The target is a nucleotidyltransferase domain-containing protein from Hyphomicrobiales.

Target sequence: MSASKASTADLYAPPDDVAVNQAIEEYARAVREVYGPRVKGVYLFGSRARGDHTPASDADIAVVLDDGNWRNWTEIKRLTDIAYDLLVETGADVEAWPVRVSEWKDPACHQNPDLVRRMQRDQRPVGSQDG

Starting minibinder sequence: HNMTPEERKIVEIQREKKVVSALFKELFRLIEIKNASPELRSNAREAYYEFYSAVYRGDLDGVLLSRKKVNTLIELAEQQ

The two are predicted to dock like this:
């Protein structure tokens, strides 16, 4: 990898914090457009929320949705498609994770409770906030 | 500094996730530069969804499998 042919790191310098923050806001807007009132919250977590990130760090986003009858796979695909378009356009690496509001309120109910606990520990609201 | 086996698994998943995420970013840039076939584009996106689903579930074996799969897809993309 390090000495190999062109890689994403070799082709694009990481965007600066201002550009990443703009991309995060754009991402949150796109998610709210796609999901409408199903969105109960959009939160930044991880190193960028804590402020201990590097320029190469991804932007971790929790997308809290109504419990509704939805499949994790379906929503991961949709959120990832939005993130892919943003990555191509801006270089910002947004990694978004759907979470049911009931699992957000009680992380032990989630398949990966540690993931949800880290989200809550770090959380910073992003975009338009209804919650 | 002594971690339980469960804590070590969590840390290992996060470490592997960073590596695999960077590899997928490289793959997608190669796909665009090479104007890769529709089949390779579809396979790459499906592998990416599978990777994220494995992280979402806390499935270390799935993440490690995704590391192998993305490296294979990079090789294929380089040949386009």

All structures and binding outcomes here are computed predictions, and none has been measured.

## Candidate 1

The first candidate applies E32V, Y48Q and Y56K to the starting design, which is the current lead. The predicted outcome is a loss of affinity, and the model finds no reliable binding pose. In the lead, binder E32 hydrogen-bonds to target Y84, and binder Y48 rests against target T80. Binder Y56 lies among target N72, I76, W97, P98 and H110. Lysine may suit that partly aromatic site poorly, but the three effects cannot be separated.

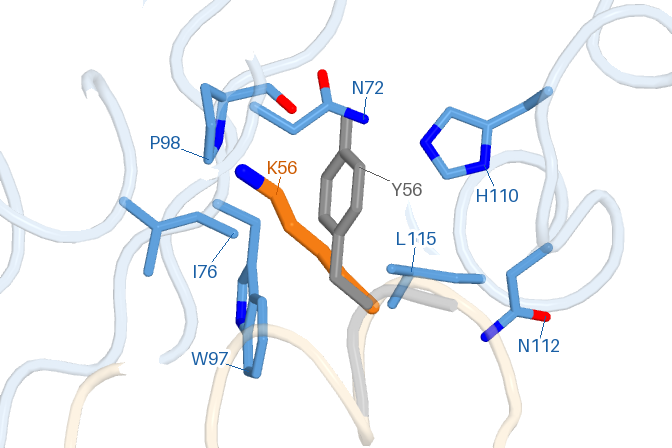
Y56K, laid onto the earlier design's pose near target I76, W97, P98 and H110, with the old side chain gray, the new one orange and target residues blue. The close-ups each come from a single predicted structure, whose polar contacts are dashed; a bond that most other predictions lack is treated as absent in the text.

## Candidate 2

The V55Y, Y56F mutant should bind less avidly than the current lead. Its position on the target is uncertain, so only the old contacts offer clues. Binder V55 touches target W97, where a tyrosine may be too bulky. Phenylalanine at binder position 56 keeps the ring but lacks the hydroxyl, and Y56 hydrogen-bonds to target H110 and the backbone of P98.

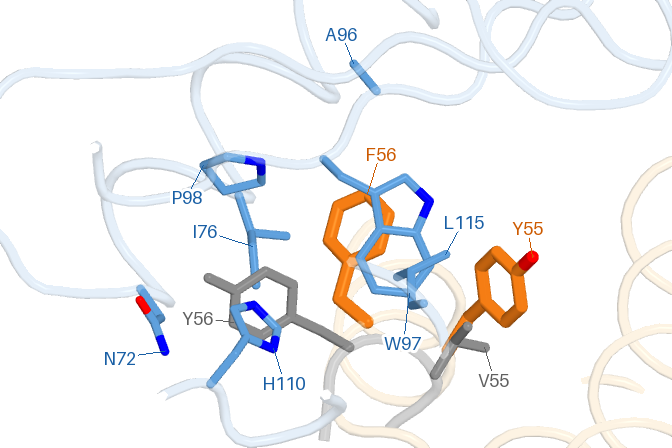
V55Y and Y56F near target I76, W97, P98 and H110.

## Candidate 3

For K17R, Y52F and Y56Q, the computed effect on target engagement is a loss. No dependable pose emerges. In the lead, binder K17 forms salt bridges with target D58, D60 and E95, while binder Y52 hydrogen-bonds to E95 and contacts I76 and W97. Arginine preserves the charge, but the other substitutions remove a hydroxyl and a whole aromatic side chain. None can be singled out.

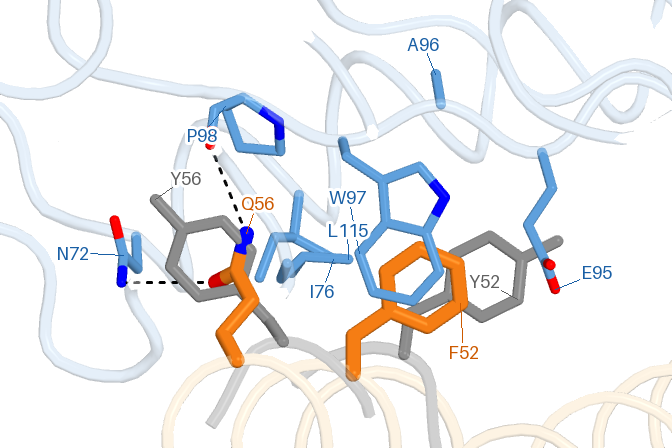
Y52F and Y56Q near target I76, E95, W97 and P98.

## Candidate 4

Set against the current lead, the Q14M, K17F variant is a weaker predicted binder. It also lacks a trustworthy pose. Methionine is a poor replacement for binder Q14 as a hydrogen-bond partner of target R118, and phenylalanine cannot form the salt bridges of binder K17. Placing an oily ring beside the target's acidic D58, D60 and E95 is a plausible cost.

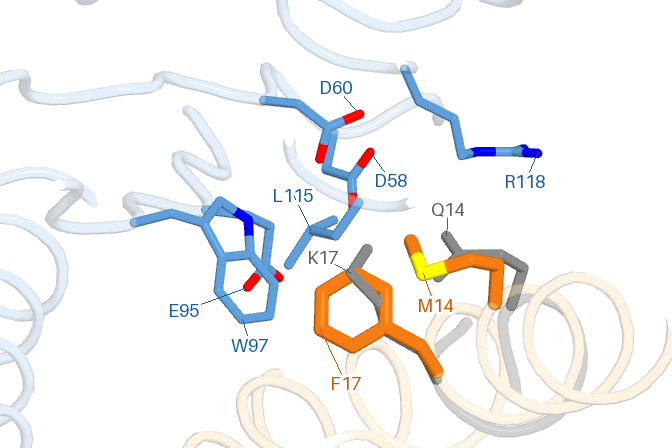
Q14M and K17F near target D58, D60, E95, W97 and R118.

## Candidate 5

This candidate combines I10R and Y52L. The predicted outcome is a large gain of affinity, and it becomes the current lead. Binder R10 contacts target D114 as isoleucine did, although it also approaches the like-charged target R117. Binder L52 gives up tyrosine's hydrogen bond to target E95 but still touches I76, E95 and W97.

The smaller leucine may let the binder's second helix settle more comfortably. Along the first helix, K25 and R29 gain salt bridges to target D58 and D93 respectively, while K17 loses its bridge to D58. The credit belongs to the two substitutions together.

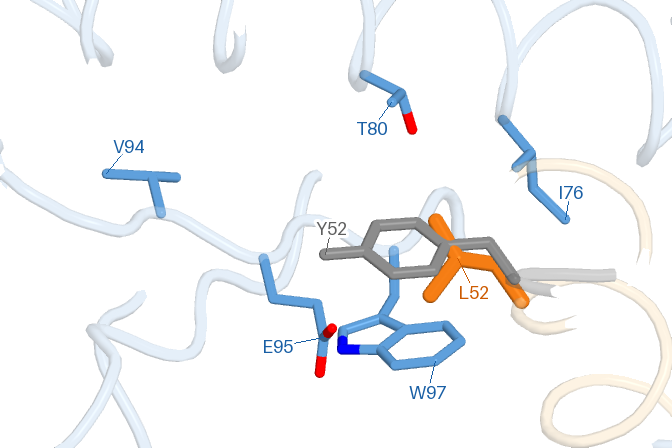
Y52L among target I76, T80, V94, E95 and W97.

## Candidate 6

The E50L, L52G, Y56W mutant should bind far less avidly than the current lead. The model cannot place it with confidence. Binder E50 had contacted target W73. Glycine removes the side chain that binder L52 set against target I76, E95 and W97, and it also tends to destabilize helices. Tryptophan may additionally crowd the site that held binder Y56.

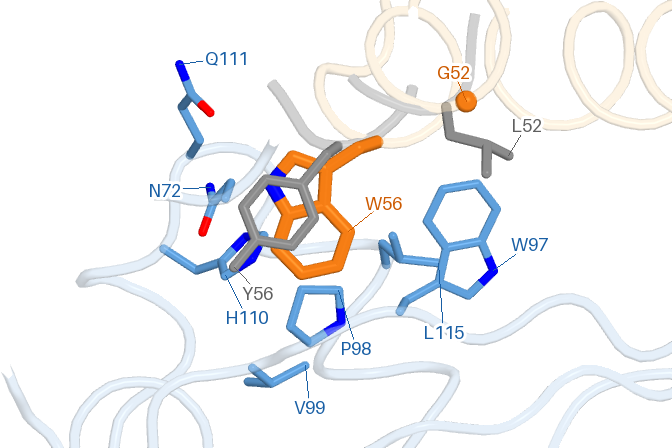
L52G and Y56W near target N72, W97, P98 and H110.

## Candidate 7

With K17R, Y48R and E78K, the computed effect on engagement is an improvement, and all three pass into the current lead. Binder R48 keeps tyrosine's contact with target T80 and replaces a hydrogen bond to E95 with salt bridges to D93 and E95. Binder R17 retains lysine's links to target D60, E95 and W97, despite nearing the positive R118. Position 78, on the binder's third helix, has no steady target contact before or after.

Better charge pairing at position 48 is the likeliest explanation, though it is not tested alone. The salt bridges that binder K25 and R29 had gained disappear.

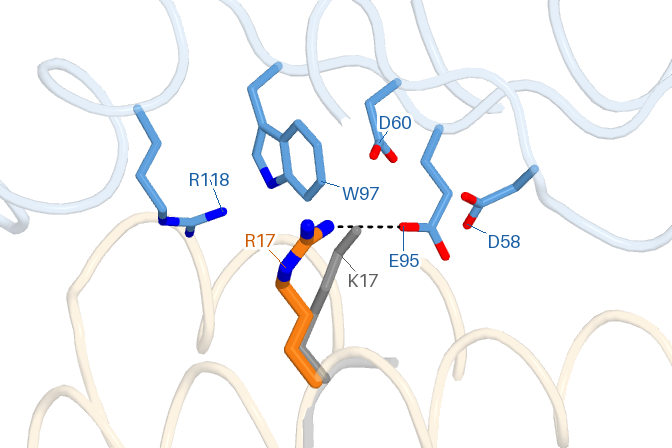
K17R near target D58, D60, E95, W97 and R118.

## Candidate 8

Compared with the current lead, the P5K, K18L variant is a roughly equivalent predicted binder, so it is not adopted. Binder position 5 has no lasting target contact in either form. Binder K18 forms salt bridges with target D58 and D60, and leucine loses them. These bridges seem dispensable, perhaps because binder R17 already serves the same acidic patch.

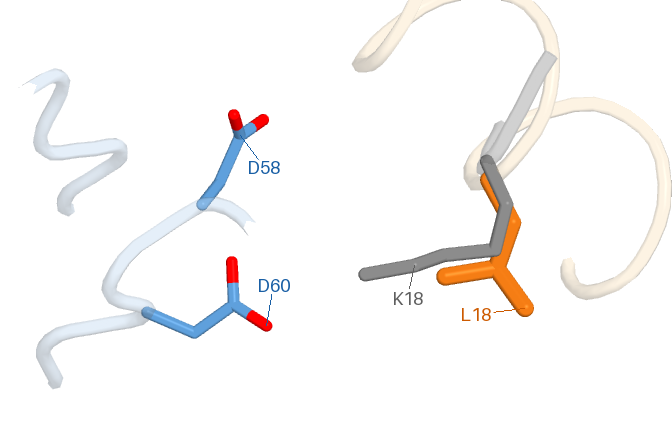
K18L near target D58 and D60.

## Candidate 9

Here the substitutions are R17F and R48N. The predicted outcome is a loss of affinity. Binder F17 still touches target W97 but cannot pair with D60 or E95. Binder N48 only grazes target T80 and loses the bridges to D93 and E95. Although binder R29 regains a bridge to D93, the result suggests that this acidic surface needs positive charge from at least one of the two positions.

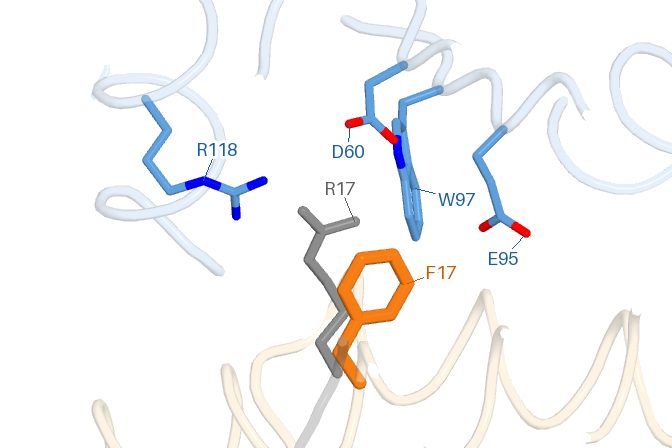
R17F near target D60, E95, W97 and R118.

## Candidate 10

The Q14F, S21R, Y56N mutant should bind less avidly than the current lead. Binder F14 trades its hydrogen bond to target R118 for packing against D114, L115 and R118. Binder R21 replaces serine's hydrogen bond to target E95 with salt bridges to D58, D60 and E95. The short N56, however, keeps only target I76 and W97, losing N72, P98 and H110. That lost coverage may outweigh the additions, or arginine may crowd position 21.

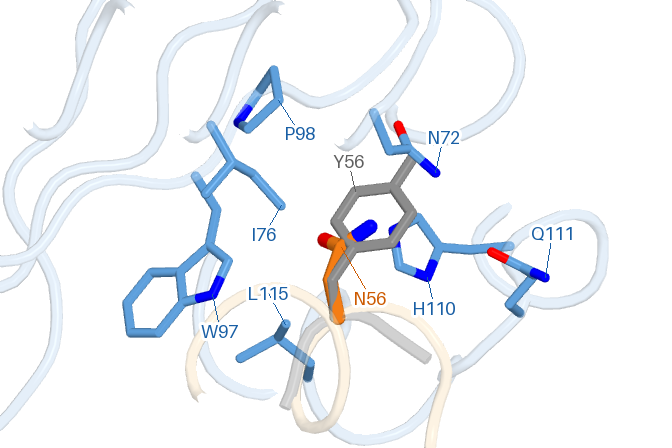
Y56N near target N72, I76, W97, P98 and H110.

## Candidate 11

For E32F and Y49Q, the computed effect on engagement is essentially no change, and the lead stays. Binder F32 loses glutamate's hydrogen bond to target Y84 but meets a hydrophobic patch of Y84, L87 and V88. Binder Q49 remains against target W73 and K77 and hydrogen-bonds to the W73 backbone, but gives up T80 and D81. A gain at one site could be masking a loss at the other.

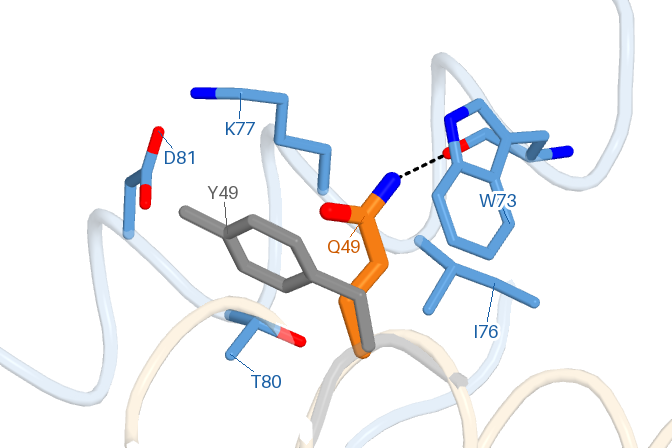
Y49Q near target W73, K77, T80 and D81.

## Candidate 12

Against the current lead, the R45F, V55Q, R57M variant is an about equal predicted binder and is not kept. Binder F45 preserves the contact with target Y84 but loses the salt bridge to D81. Binder Q55, like valine, touches target W97 and makes a backbone hydrogen bond to N112. Binder M57 rests on target Q111, which arginine only brushed. The D81 bridge appears expendable in this setting, where binder Y49 is still present.

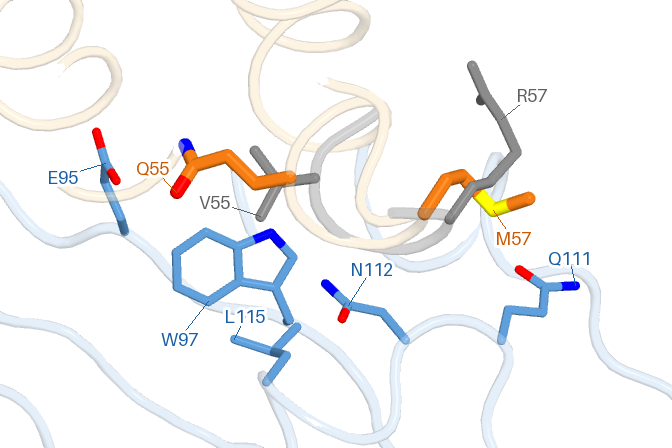
V55Q and R57M near target W97, Q111 and N112.

## Candidate 13

This candidate pairs R45H with Y49Q. The predicted outcome is a large loss of affinity. Binder H45 touches target T80 and Y84 but offers D81 a hydrogen bond in place of a salt bridge. Binder Q49 again lets go of target T80 and D81.

Candidates 11 and 12 each tolerate a change at one of these positions, so R45 and Y49 may back each other up around D81. Those candidates carry other substitutions, however, and histidine itself may be unsuitable.

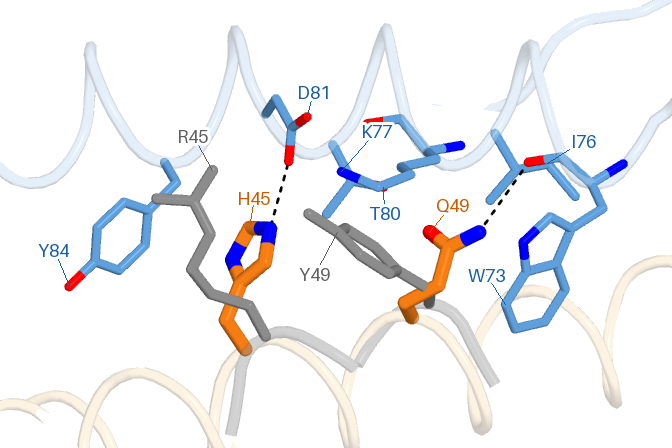
R45H and Y49Q near target W73, K77, T80, D81 and Y84.

## Candidate 14

The Q14R, I31M mutant should bind about as avidly as the current lead, which is retained. Binder R14 gains a salt bridge to target D114, but it loses the hydrogen bond to R118 and brings its own positive charge close to that residue. Attraction and repulsion may cancel. Binder position 31 only skims target Y84 with either side chain.

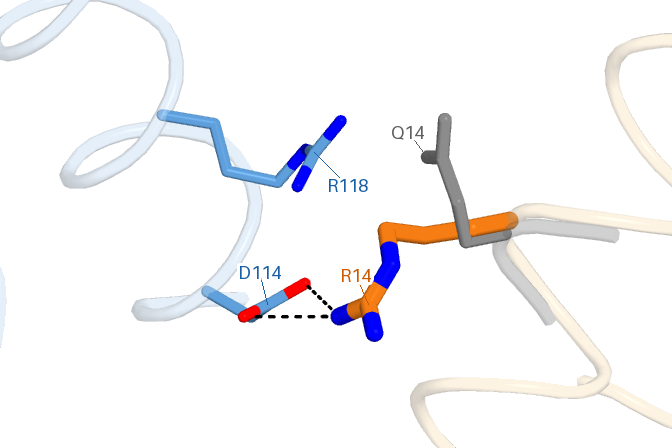
Q14R near target D114 and R118.

## Candidate 15

With Q14T and Y56L, the computed effect on engagement is negligible, and the lead is unchanged. Binder T14 still hydrogen-bonds to target R118. Binder L56 loses the contact with target I76 and the hydrogen bond to N72, yet still covers N72, W97, P98 and H110. Compared with asparagine in candidate 10, this suggests that hydrophobic coverage matters more here than a hydrogen bond or a ring.

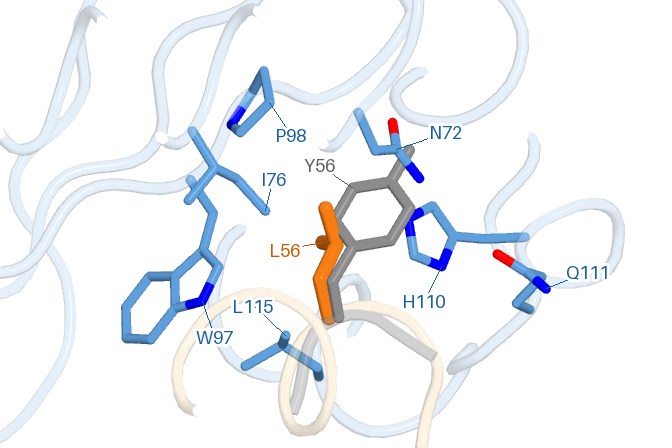
Y56L near target N72, I76, W97, P98 and H110.

## Candidate 16

Relative to the current lead, the Q14L, S21N variant is a much weaker predicted binder. Binder L14 loses the hydrogen bond to target R118 and hardly reaches it. Binder N21 keeps a hydrogen bond to target E95 and adds one to D58. Elsewhere, binder R48 loses its contact with target T80, and binder L52 loses its backbone hydrogen bond to W97. The helices may sit less well, but the contacts do not fully explain so large a drop.

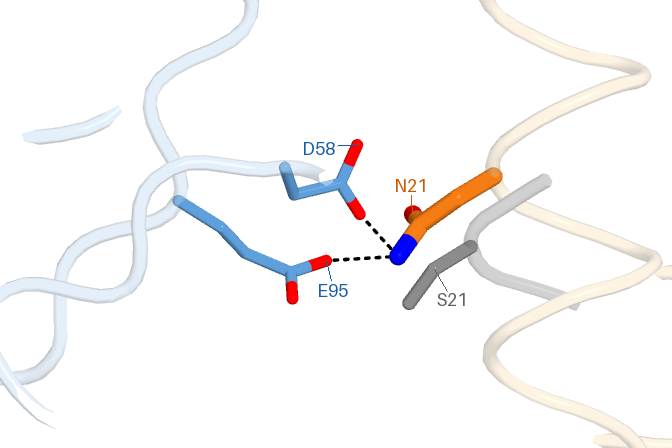
S21N near target D58 and E95.

## Candidate 17

The substitutions here are Q14I, R48W and Y49R. The predicted outcome is a large loss of affinity. Binder I14 touches target R118 without hydrogen-bonding to it. Binder W48 spreads over target T80, A83 and Y84 but forfeits the bridges to D93 and E95. Binder R49 gains a salt bridge to target D81 while sitting beside the like-charged K77. As in candidate 9, removing R48 accompanies a loss, though all three changes could contribute.

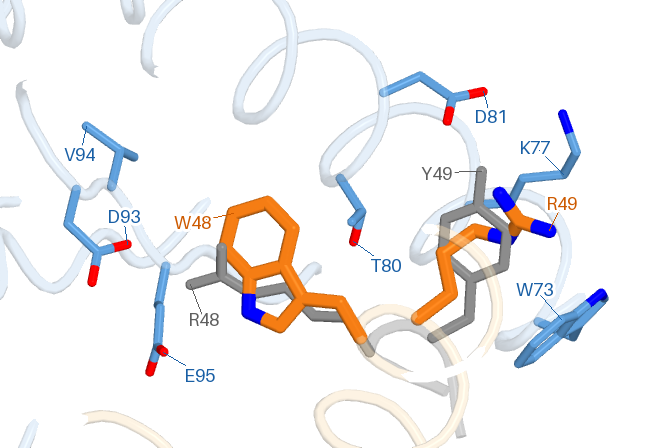
R48W and Y49R near target K77, T80, D81, D93 and E95.

## Candidate 18

The R17H, L52D mutant should bind less avidly than the current lead. Binder H17 stays against target W97 and hydrogen-bonds to E95, but the salt bridges to D60 and E95 are gone. Binder D52 hydrogen-bonds to target T80, yet it puts a negative charge near the acidic E95, in a site that leucine filled. Binder R48 also loses its bridge to target D93. Both substitutions probably worsen the charge match.

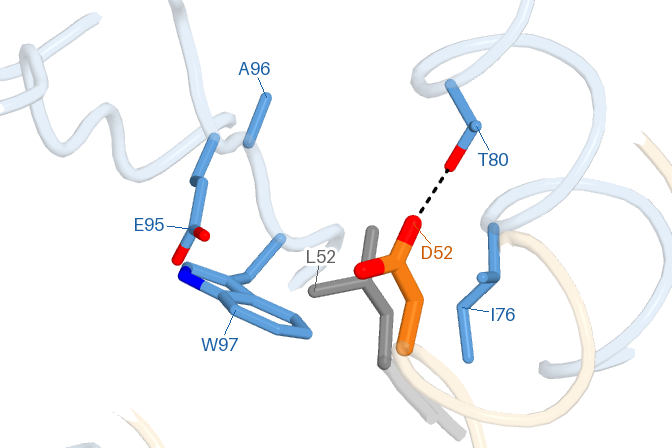
L52D near target I76, T80, E95 and W97.

## The final design

The best design is candidate 7, which carries I10R, K17R, Y48R, Y52L and E78K. It has a confidently modelled interface and is predicted to bind far better than the starting design.

Final sequence: HNMTPEERKRVEIQRERKVVSALFKELFRLIEIKNASPELRSNAREARYEFLSAVYRGDLDGVLLSRKKVNTLIELAKQQ

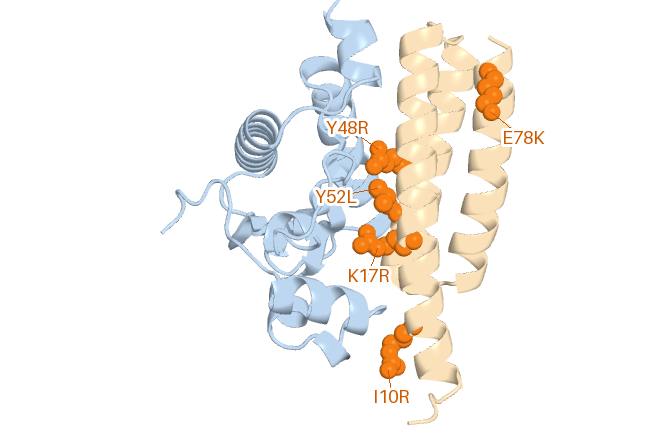
The whole final complex, with the target pale blue, the binder pale orange and side chains that differ from the start shown as orange spheres.

## What the target wants from a binder

Because every candidate combines substitutions, preferences at single positions are inferences. The predictions favor long, positive side chains at binder positions 17 and 48, facing target D60, D93 and E95. Next to these, they favor leucine at 52 and a sizeable hydrophobic side chain, tyrosine or leucine, at 56, both against target W97.

They also favor R45 and Y49 around target D81, a small serine at 21 beside E95, and a polar residue at 14 near R118. Arginine at 10, beside target D114, accompanies the largest predicted gain. Binder positions 5, 18, 31 and 57 appear more forgiving.

The predictions argue against removing the positive charges at 17 and 48, placing glycine or aspartate at 52, using a polar residue such as asparagine or glutamine at 56, making 14 hydrophobic, or changing 45 and 49 together.